# Mutating an antibody Fv against a GNAT acetyltransferase

The target is a GNAT-family acetyltransferase from Flavobacteriales, possibly one domain of the full protein. The site spans a helical stretch near the N-terminus and neighbouring loops, mixing acidic, polar and hydrophobic side chains.

Target sequence: MPQLIELGNKADMLEQLSIIQQLYPDYTLEIYGDLLDKMIPHNYKQLIVVENGITMGLAGFWIGTKLWCGKYLEMDNVVVHEDFRSKGIGSIMTNYLNQKAIDENCNMIALDAYTTNFGAQKFYMNHGFVPKGFHFVKYLK

Starting Fv: VH: EVQLVESGGGLVKPGGSLKLSCAASGFKIREYRMSWVRQSPEKRLEWVAEVLALSDTTYYPDTLTGRFTISRDNAKNTLYLEMTSLRSEDTAMYYCASFARDESYWGQGTLVTVSA VL: DIVMTQSPSSLAVSVGEKVTMSCRSSQSVFNENQEQDLLAWFQQKPGQSPKMLIYWASNRASGVPDRFTGSGSGTDFTLTISSVQAEDLAVYYCKQRRKGITFGGGTKLEIK

Backbone model:
């Protein structure tokens, strides 16, 4: 039976480097830790799904407030361990964070999916997410 | 100062086995992705194994067919490469390495020669 | 596996000349999560271990002279040395880490 654990401090999040490296293969513990130092003060937390001491999935999330939507939860850094795909781990994490958003009195739960990531787009639409707009980026470097 | 020191190379007959060691200092080996990379006499570089940071998860190139096993002992701060069923094409300088985003660490290498 | 092909295999130039060498991958080395090409260039001087020059295709590693410039994207990459120095005698390798790790065959730079 998998356990769902929220991580709220740097030390616990650092222990998840190996699954984080599925998204960011060349990040070291130092690079990851330095970024976490800047993220945690802005309400970044992580959810992990664990069974038999193995992290099967990780989902980062932010809780914030914006003028147009009020309080909201944003999912970020969502990854399923490559050896545990097709076991519903993504749905487990999404459903948990949906309930977390409700319990935190959020008006919505949101995420960004890369425009070429059709699998993620289909997955989230199947979970009731709707596309509402475009995220425009301008690179300054 | 970060140092990686390989040992355990030598002359081995085809079909034989060898276990290489890499002693690390100046950092905790548990906290880094660690790799073995070999360099042939023709100077071609080939990655042969990697173990992930904070985990026992390992990766190997498809071409090595399961003859090599990477492991580490966090208490001794030492990385290992166990090689079996050695062939003449395995003759190379074997480096212990770690590849970060913007830097790399390499040992001096240990020579493995596979010859009848 | 992603195959990395470098050209030329060797070249010889005089000090002060411009050198260009190429690296091509069989598949894209672009990581969508980082929005970066996971392509690095290494220099190996005689008798030494390799040293990183360039990461993410175009970023110089710490301490690398600005005469070394990386460029390219996707599958086609170039290392340029704008004014070769005698100490640049080395073999130069590209490496990808998008899927496993693979190196190119190297480009040997000789000084006339």
């Amino acid at each position: 039976m998998p356990q769902l654990i929220e991580l709220g401090n740097k030390a616990d999040m650092l222990e998840q480097l190996s699954i984080i490296q599925q998204l960011y293969p060349d990040y070291t513990l130092e690079i990851y830790g330095d970024l976490l130092d800047k993220m945690i003060p802005h309400n970044y937390k992580q959810l992990i799904v664990v069974e038999n001491g193995i992290t099967m999935g990780l989902a980062g999330f932010w809780i914030g407030t914006k003028l147009w939507c009020g309080k909201y939860l944003e999912m970020d850094n969502v990854v399923v361990h490559e050896d545990f795909r097709s076991k519903g781990i993504g749905s487990i994490m999404t459903n948990y964070l949906n309930q977390k958003a409700i319990d935190e009195n959020c008006n919505m739960i949101a995420l960004d999916a890369y425009t070429t990531n059709f699998g993620a787009q289909k997955f989230y639409m199947n979970h009731g997410f709707v596309p509402k707009g475009f995220h425009f980026v301008k690179y300054l470097k | 100062e970060v140092q990686l020191v390989e040992s355990g190379g030598g002359l081995v007959k085809p079909g034989g086995s060898l276990k290489l060691s890499c002693a690390a200092s100046g950092f905790k080996i548990r906290e880094y992705r660690m790799s073995w990379v070999r360099q042939s006499p023709e100077k071609r570089l080939e990655w042969v194994a990697e173990v992930l940071a904070l985990s026992d998860t390992t990766y190997y190139p498809d071409t090595l067919t399961g003859r090599f096993t990477i492991s580490r002992d966090n208490a001794k701060n030492t990385l290992y490469l166990e090689m079996t069923s050695l062939r003449s094409e395995d003759t190379a300088m074997y480096y212990c390495a770690s590849f970060a985003r913007d830097e790399s660490y390499w040992g001096q290498g240990t020579l493995v020669t596979v010859s009848a | 596996d992603i195959v990395m092909t470098q050209s030329p295999s060797s070249l010889a130039v005089s000090v002060g000349e411009k050198v260009t060498m190429s690296c091509r991958s069989s598949q894209s080395v672009f990581n969508e999560n980082q929005e970066q090409d996971l392509l690095a260039w290494f220099q190996q001087k005689p008798g030494q271990s390799p040293k990183m020059l360039i990461y993410w295709a175009s970023n110089r590693a710490s301490g690398v002279p600005d005469r070394f410039t990386g460029s390219g994207s996707g599958t086609d990459f170039t290392l340029t040395i704008s004014s070769v120095q005698a100490e640049d005698l080395a073999v130069y390798y590209c490496k990808q880490r998008r899927k496993g790790i693979t190196f190119g065959g190297g480009t040997k730079l000789e000084i006339k």

Residues are numbered sequentially along each chain, without an antibody numbering scheme. All structures and effects come from computation, and none is measured experimentally. Each candidate is compared with the parent, the best design up to that point.

## Heavy-chain R33Y and L54I

With heavy-chain R33Y and L54I, predicted affinity falls. In CDR-H1, Tyr33 keeps the arginine's contacts with target Gln21 and the Pro25 backbone, adding a hydrogen bond to Gln21. In CDR-H2, Ile54 still touches target Glu15 and also reaches Leu29. However, heavy-chain Tyr32 and Ala53 lose their packing against target Thr28 and Leu17, which may outweigh the gains.

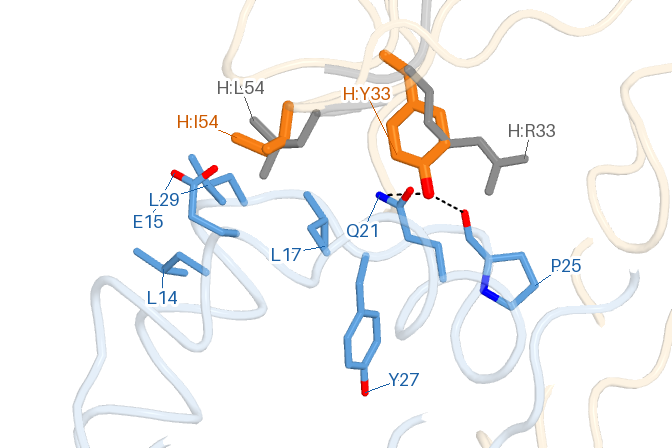
Heavy-chain R33Y and L54I near target Glu15, Gln21, Pro25 and Leu29, with old side chains gray, new ones orange and target residues blue. Dashes in these pictures mark polar contacts in a single prediction; a bond that most other predictions lack is treated as absent in the text.

## Heavy-chain Y32L and L54K, light-chain L38H

This candidate, carrying heavy-chain Y32L and L54K with light-chain L38H, is far less likely to bind, by the model. Leu32 and His38 keep their predecessors' partners, target Thr28 and Pro25 respectively. Lys54 turns packing against target Glu15 into a salt bridge and touches Leu29. These contacts do not explain the drop.

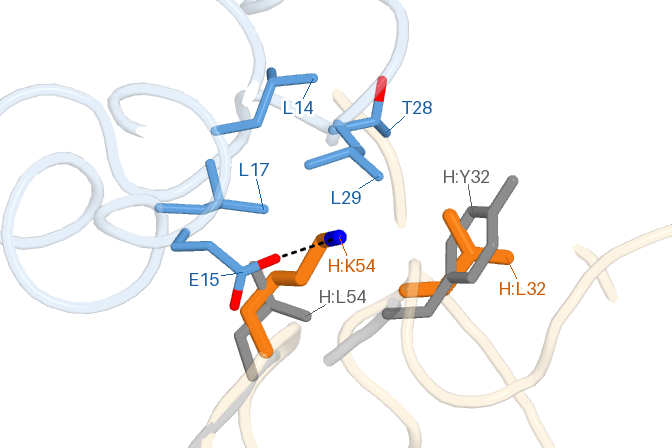
Heavy-chain L54K and Y32L beside target Glu15, Thr28 and Leu29.

## Heavy-chain L54V, light-chain N31D

Pairing heavy-chain L54V with light-chain N31D lowers predicted affinity. Val54 retains target Glu15 and adds Leu17. In CDR-L1, Asp31 loses the asparagine's hydrogen bond to the target Leu23 backbone, plausibly because a carboxylate cannot donate to a carbonyl. Light-chain Leu38 and Arg97 also lose packing against target Pro25 and Asp26.

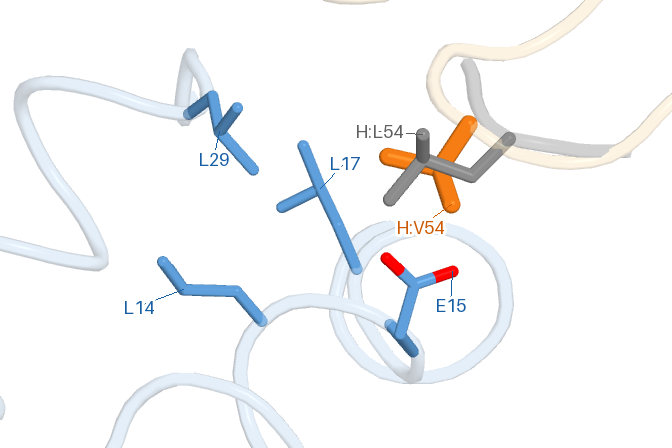
Heavy-chain L54V with target Glu15 and Leu17.

## Heavy-chain L52K and D102E

Predicted affinity falls when heavy-chain L52K and D102E are combined. Where Leu52 packs against target Ser18, the lysine hydrogen-bonds to its backbone. In CDR-H3, Glu102 loses the aspartate's faint contact with target Ile31, and neighbouring Arg101 loses its backbone hydrogen bond to target Asp26. The new polar contacts may not repay these losses.

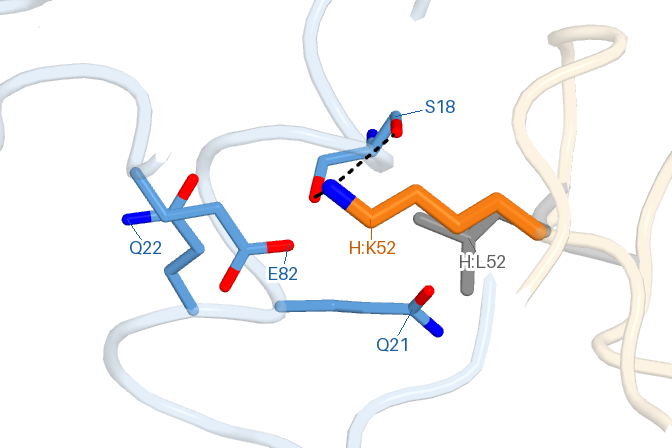
Heavy-chain L52K near target Ser18, Gln21 and Gln22.

## Heavy-chain T57R

Heavy-chain T57R makes the Fv more likely to bind, by the model. The threonine in CDR-H2 has no stable partner, whereas arginine forms salt bridges with target Glu82 and Asp83. Its length and positive charge appear well suited to this acidic loop, and the gain belongs to this lone mutation. The candidate becomes the parent.

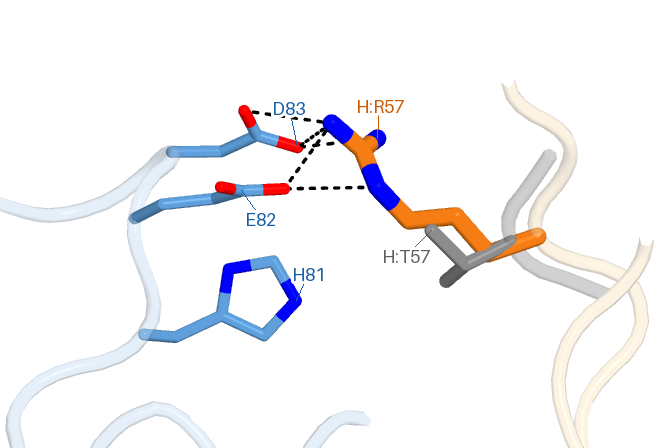
Heavy-chain T57R beside target His81, Glu82 and Asp83.

## Heavy-chain R33V and R57I, light-chain L38V

With heavy-chain R33V and R57I plus light-chain L38V, predicted affinity falls sharply. The model cannot place the Fv reliably, so the new contacts are unknown. In the parent, Arg33 hydrogen-bonds to target Gln21, Arg57 pairs with Glu82 and Asp83, and Leu38 rests against Pro25. Replacing both arginines with hydrophobic side chains probably removes polar anchors, though no single mutation can be blamed.

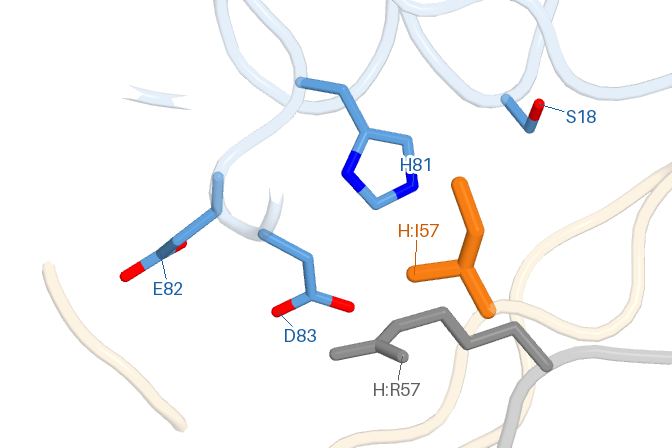
Heavy-chain R57I with target Ser18, Glu82 and Asp83.

## Heavy-chain R30L, A53Q and F99L

With heavy-chain R30L, A53Q and F99L, predicted affinity rises. Arg30 only grazes target Glu15 in the parent, while Leu30 finds a hydrophobic partner in target Leu29. Gln53 keeps the alanine's packing against target Leu17 and extends an amide to hydrogen-bond with Gln21. Position 99 makes no lasting target contact either way.

Nearby, heavy-chain Glu31 gains hydrogen bonds to the target backbone at Leu29 and Glu30, and heavy-chain Asp56 bonds to target Ser18. These gains seem to outweigh losses that include the salt bridge from heavy-chain Arg57 to target Asp83. The credit cannot be divided, and all three mutations enter the parent.

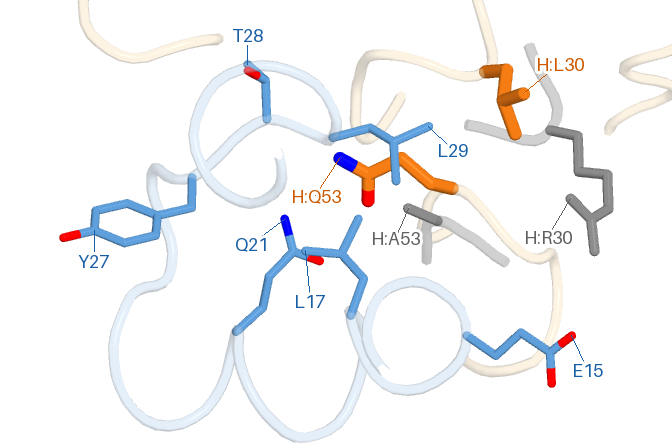
Heavy-chain A53Q and R30L among target Glu15, Leu17, Gln21 and Leu29.

## Heavy-chain E31D, light-chain E32K

Heavy-chain E31D with light-chain E32K is less likely to bind, by the model. The shorter Asp31 keeps the main-chain bond to target Leu29 and stays near the like charge of Glu30, but loses its packing and hydrogen bond with Glu30. Lys32 keeps its backbone bond to target Tyr114, yet gives up packing on that ring and a hydrogen bond to Thr116. Both glutamates appear to supply useful side-chain contacts.

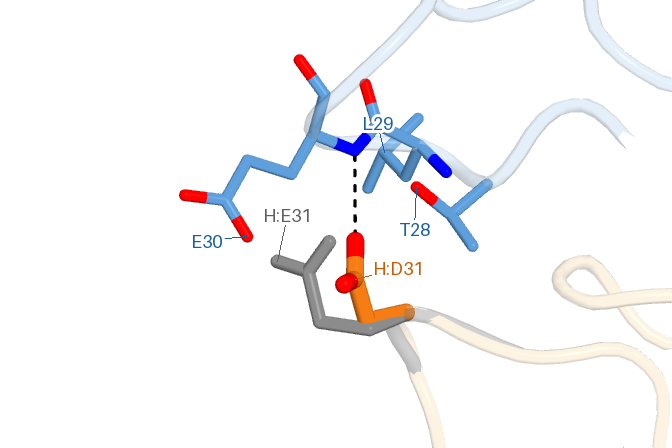
Heavy-chain E31D beside target Thr28, Leu29 and Glu30.

## Heavy-chain Y32R, L52T and A100S

Heavy-chain Y32R, L52T and A100S together reduce predicted affinity. Arg32 and Thr52 preserve packing against target Thr28 and Ser18, and Ser100 brushes Asp26 and Thr28 where alanine has no steady partner. Elsewhere, heavy-chain Arg33 trades its hydrogen bond to the target Pro25 backbone for one to Gln21, and light-chain Gln34 loses packing against Pro25 and Asp26. With other contacts gained, the cause remains unclear.

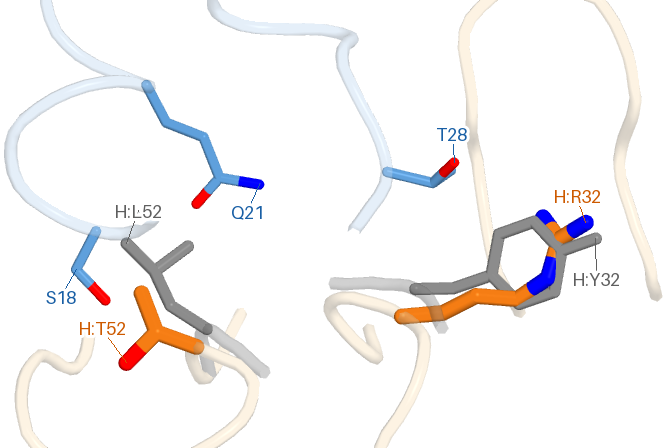
Heavy-chain L52T and Y32R near target Ser18 and Thr28.

## Heavy-chain I29F, light-chain R97H

Heavy-chain I29F with light-chain R97H raises predicted affinity. In CDR-L3, His97 replaces the arginine's salt bridge to target Asp26 with a hydrogen bond, so a full positive charge seems unnecessary there. Neither Ile29 nor Phe29 holds a target contact, although the ring might reshape CDR-H1.

Heavy-chain Glu31 now hydrogen-bonds to target Thr28 but loses its backbone bond to Leu29, and light-chain Asn33 gains a bond to target Tyr114. Neither mutation is tested alone, and both pass into the parent.

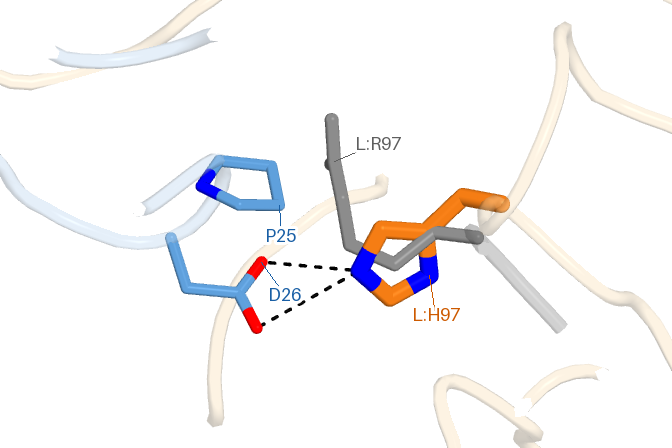
Light-chain R97H beside target Pro25 and Asp26.

## Heavy-chain R101I

After heavy-chain R101I, predicted affinity is essentially unchanged. In this parent, the arginine only skims target Asp26, Thr28 and Ile31. Isoleucine packs against Asp26, but a hydrocarbon probably gains little beside an acid. The parent keeps Arg101.

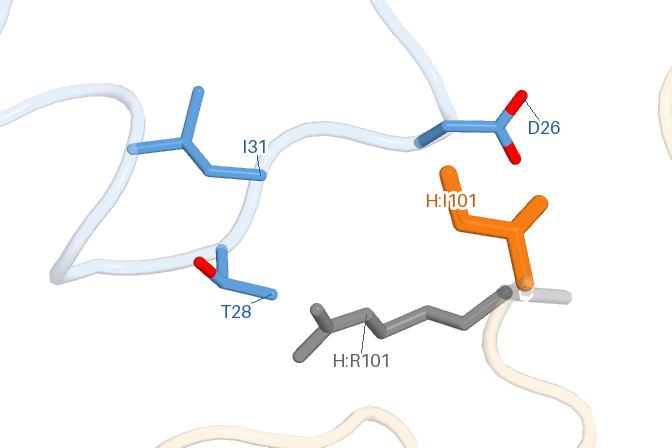
Heavy-chain R101I with target Asp26, Thr28 and Ile31.

## Heavy-chain L54H, light-chain Q34D

The model finds heavy-chain L54H with light-chain Q34D less likely to bind. His54 keeps target Glu15, adding packing against Leu29 and a hydrogen bond to the Leu14 backbone. The parent's Gln34 lies along target Tyr24, Pro25 and Asp26, hydrogen-bonding to the backbone and side chain of Asp26. Asp34 retains only the Tyr24 packing and puts a negative charge near Asp26, a likely source of the decline.

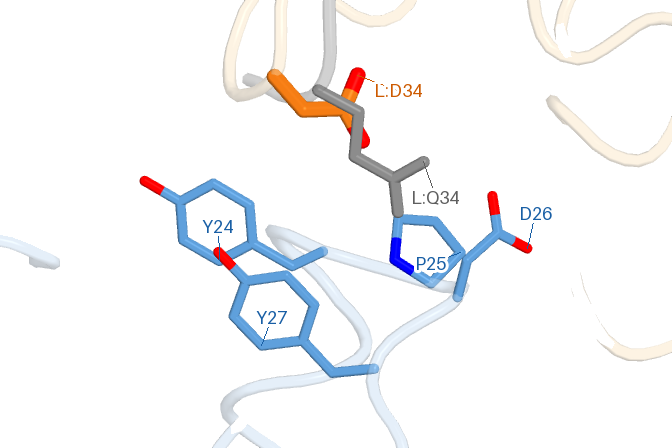
Light-chain Q34D against target Tyr24, Pro25 and Asp26.

## Heavy-chain Q53A, light-chain Q34E

Predicted affinity falls steeply with heavy-chain Q53A and light-chain Q34E. Ala53 loses the hydrogen bond to target Gln21 and scarcely reaches Leu17. Glu34 preserves the glutamine's packing and its bond to the target Asp26 backbone, but swaps the side-chain bond for a like-charge encounter. Heavy-chain Leu30 and Glu31 also lose contacts along target Thr28 to Glu30. Charge repulsion fits both acids tried at position 34, though each comes with a second mutation.

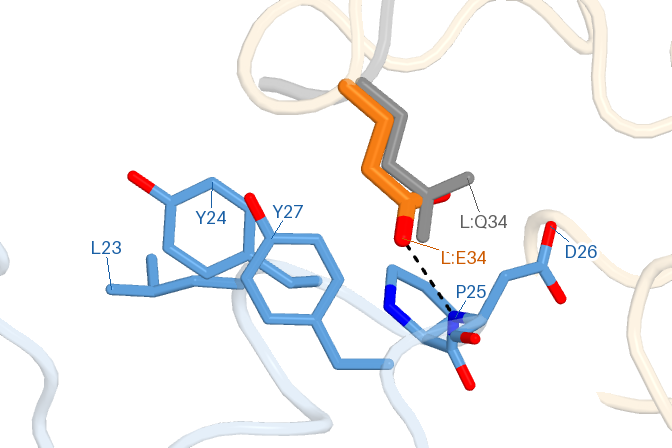
Light-chain Q34E near target Tyr24, Pro25 and Asp26.

## Heavy-chain R101V

Heavy-chain R101V leaves the Fv about as likely to bind, by the model. Like isoleucine, valine replaces the arginine's glancing contacts with packing against target Asp26. The position appears to contribute little in this parent, which is retained.

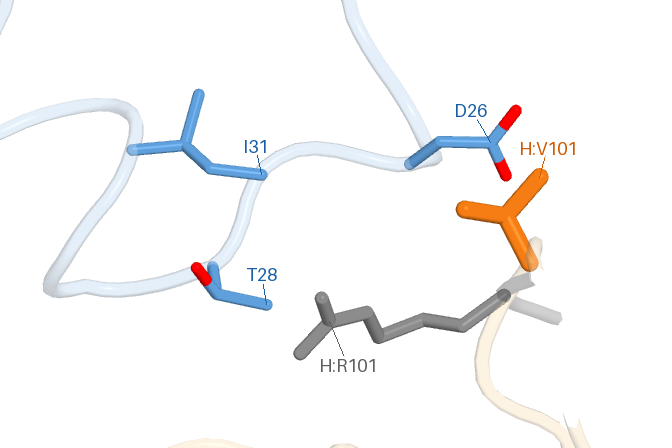
Heavy-chain R101V beside target Asp26, Thr28 and Ile31.

## Heavy-chain L30S and R57L, light-chain H97R

Combining heavy-chain L30S and R57L with light-chain H97R brings a large fall in predicted affinity. No dependable bound structure emerges. In the parent, Leu30 packs against target Leu29 and His97 bonds to Asp26. Arg57 lies against target Ser18, Ile19 and His81, hydrogen-bonds to Gln22 and pairs with Glu82. Leucine can make neither polar interaction, making it a plausible contributor, though the mutations are not separated.

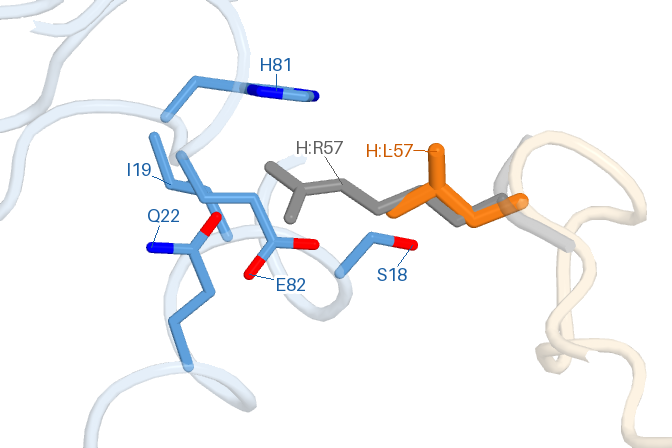
Heavy-chain R57L among target Ser18, Ile19, Gln22, His81 and Glu82.

## The resulting design

The best design carries heavy-chain I29F, R30L, A53Q, T57R and F99L with light-chain R97H. Its modelled interface is confident, and its predicted affinity is far above that of the starting Fv.

Final Fv: VH: EVQLVESGGGLVKPGGSLKLSCAASGFKFLEYRMSWVRQSPEKRLEWVAEVLQLSDRTYYPDTLTGRFTISRDNAKNTLYLEMTSLRSEDTAMYYCASLARDESYWGQGTLVTVSA VL: DIVMTQSPSSLAVSVGEKVTMSCRSSQSVFNENQEQDLLAWFQQKPGQSPKMLIYWASNRASGVPDRFTGSGSGTDFTLTISSVQAEDLAVYYCKQHRKGITFGGGTKLEIK

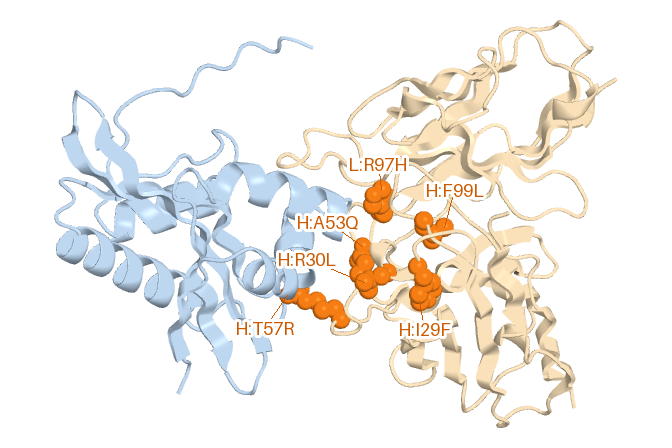
The whole final complex, with the target pale blue, the binder pale orange and side chains that differ from the start as orange spheres.

## What the predictions favor

The clearest preference is a long, positive side chain at heavy-chain position 57, reaching target Glu82 alongside heavy-chain Tyr59. Evidence from combined mutations also favors heavy-chain Gln53 against target Leu17 and Gln21, hydrophobic Leu30 against target Leu29, and a full-length Glu31 along target Thr28 to Glu30.

Around target Asp26, the predictions favor hydrogen-bond donors: light-chain Gln34, Trp56 and His97. Light-chain Glu32, Asn33 and Glu35 supply packing and hydrogen bonds to the patch formed by target Tyr114, Thr116 and Tyr139. Heavy-chain position 101 tolerates arginine, isoleucine or valine.

The predictions argue against acids at light-chain positions 31 and 34 and against hydrophobic replacements for heavy-chain Arg57. Every candidate that replaces heavy-chain Tyr32, Arg33, Leu52 or Leu54 also fares worse, sometimes despite new contacts. None of those mutations is tested alone, so keeping these residues is a cautious default.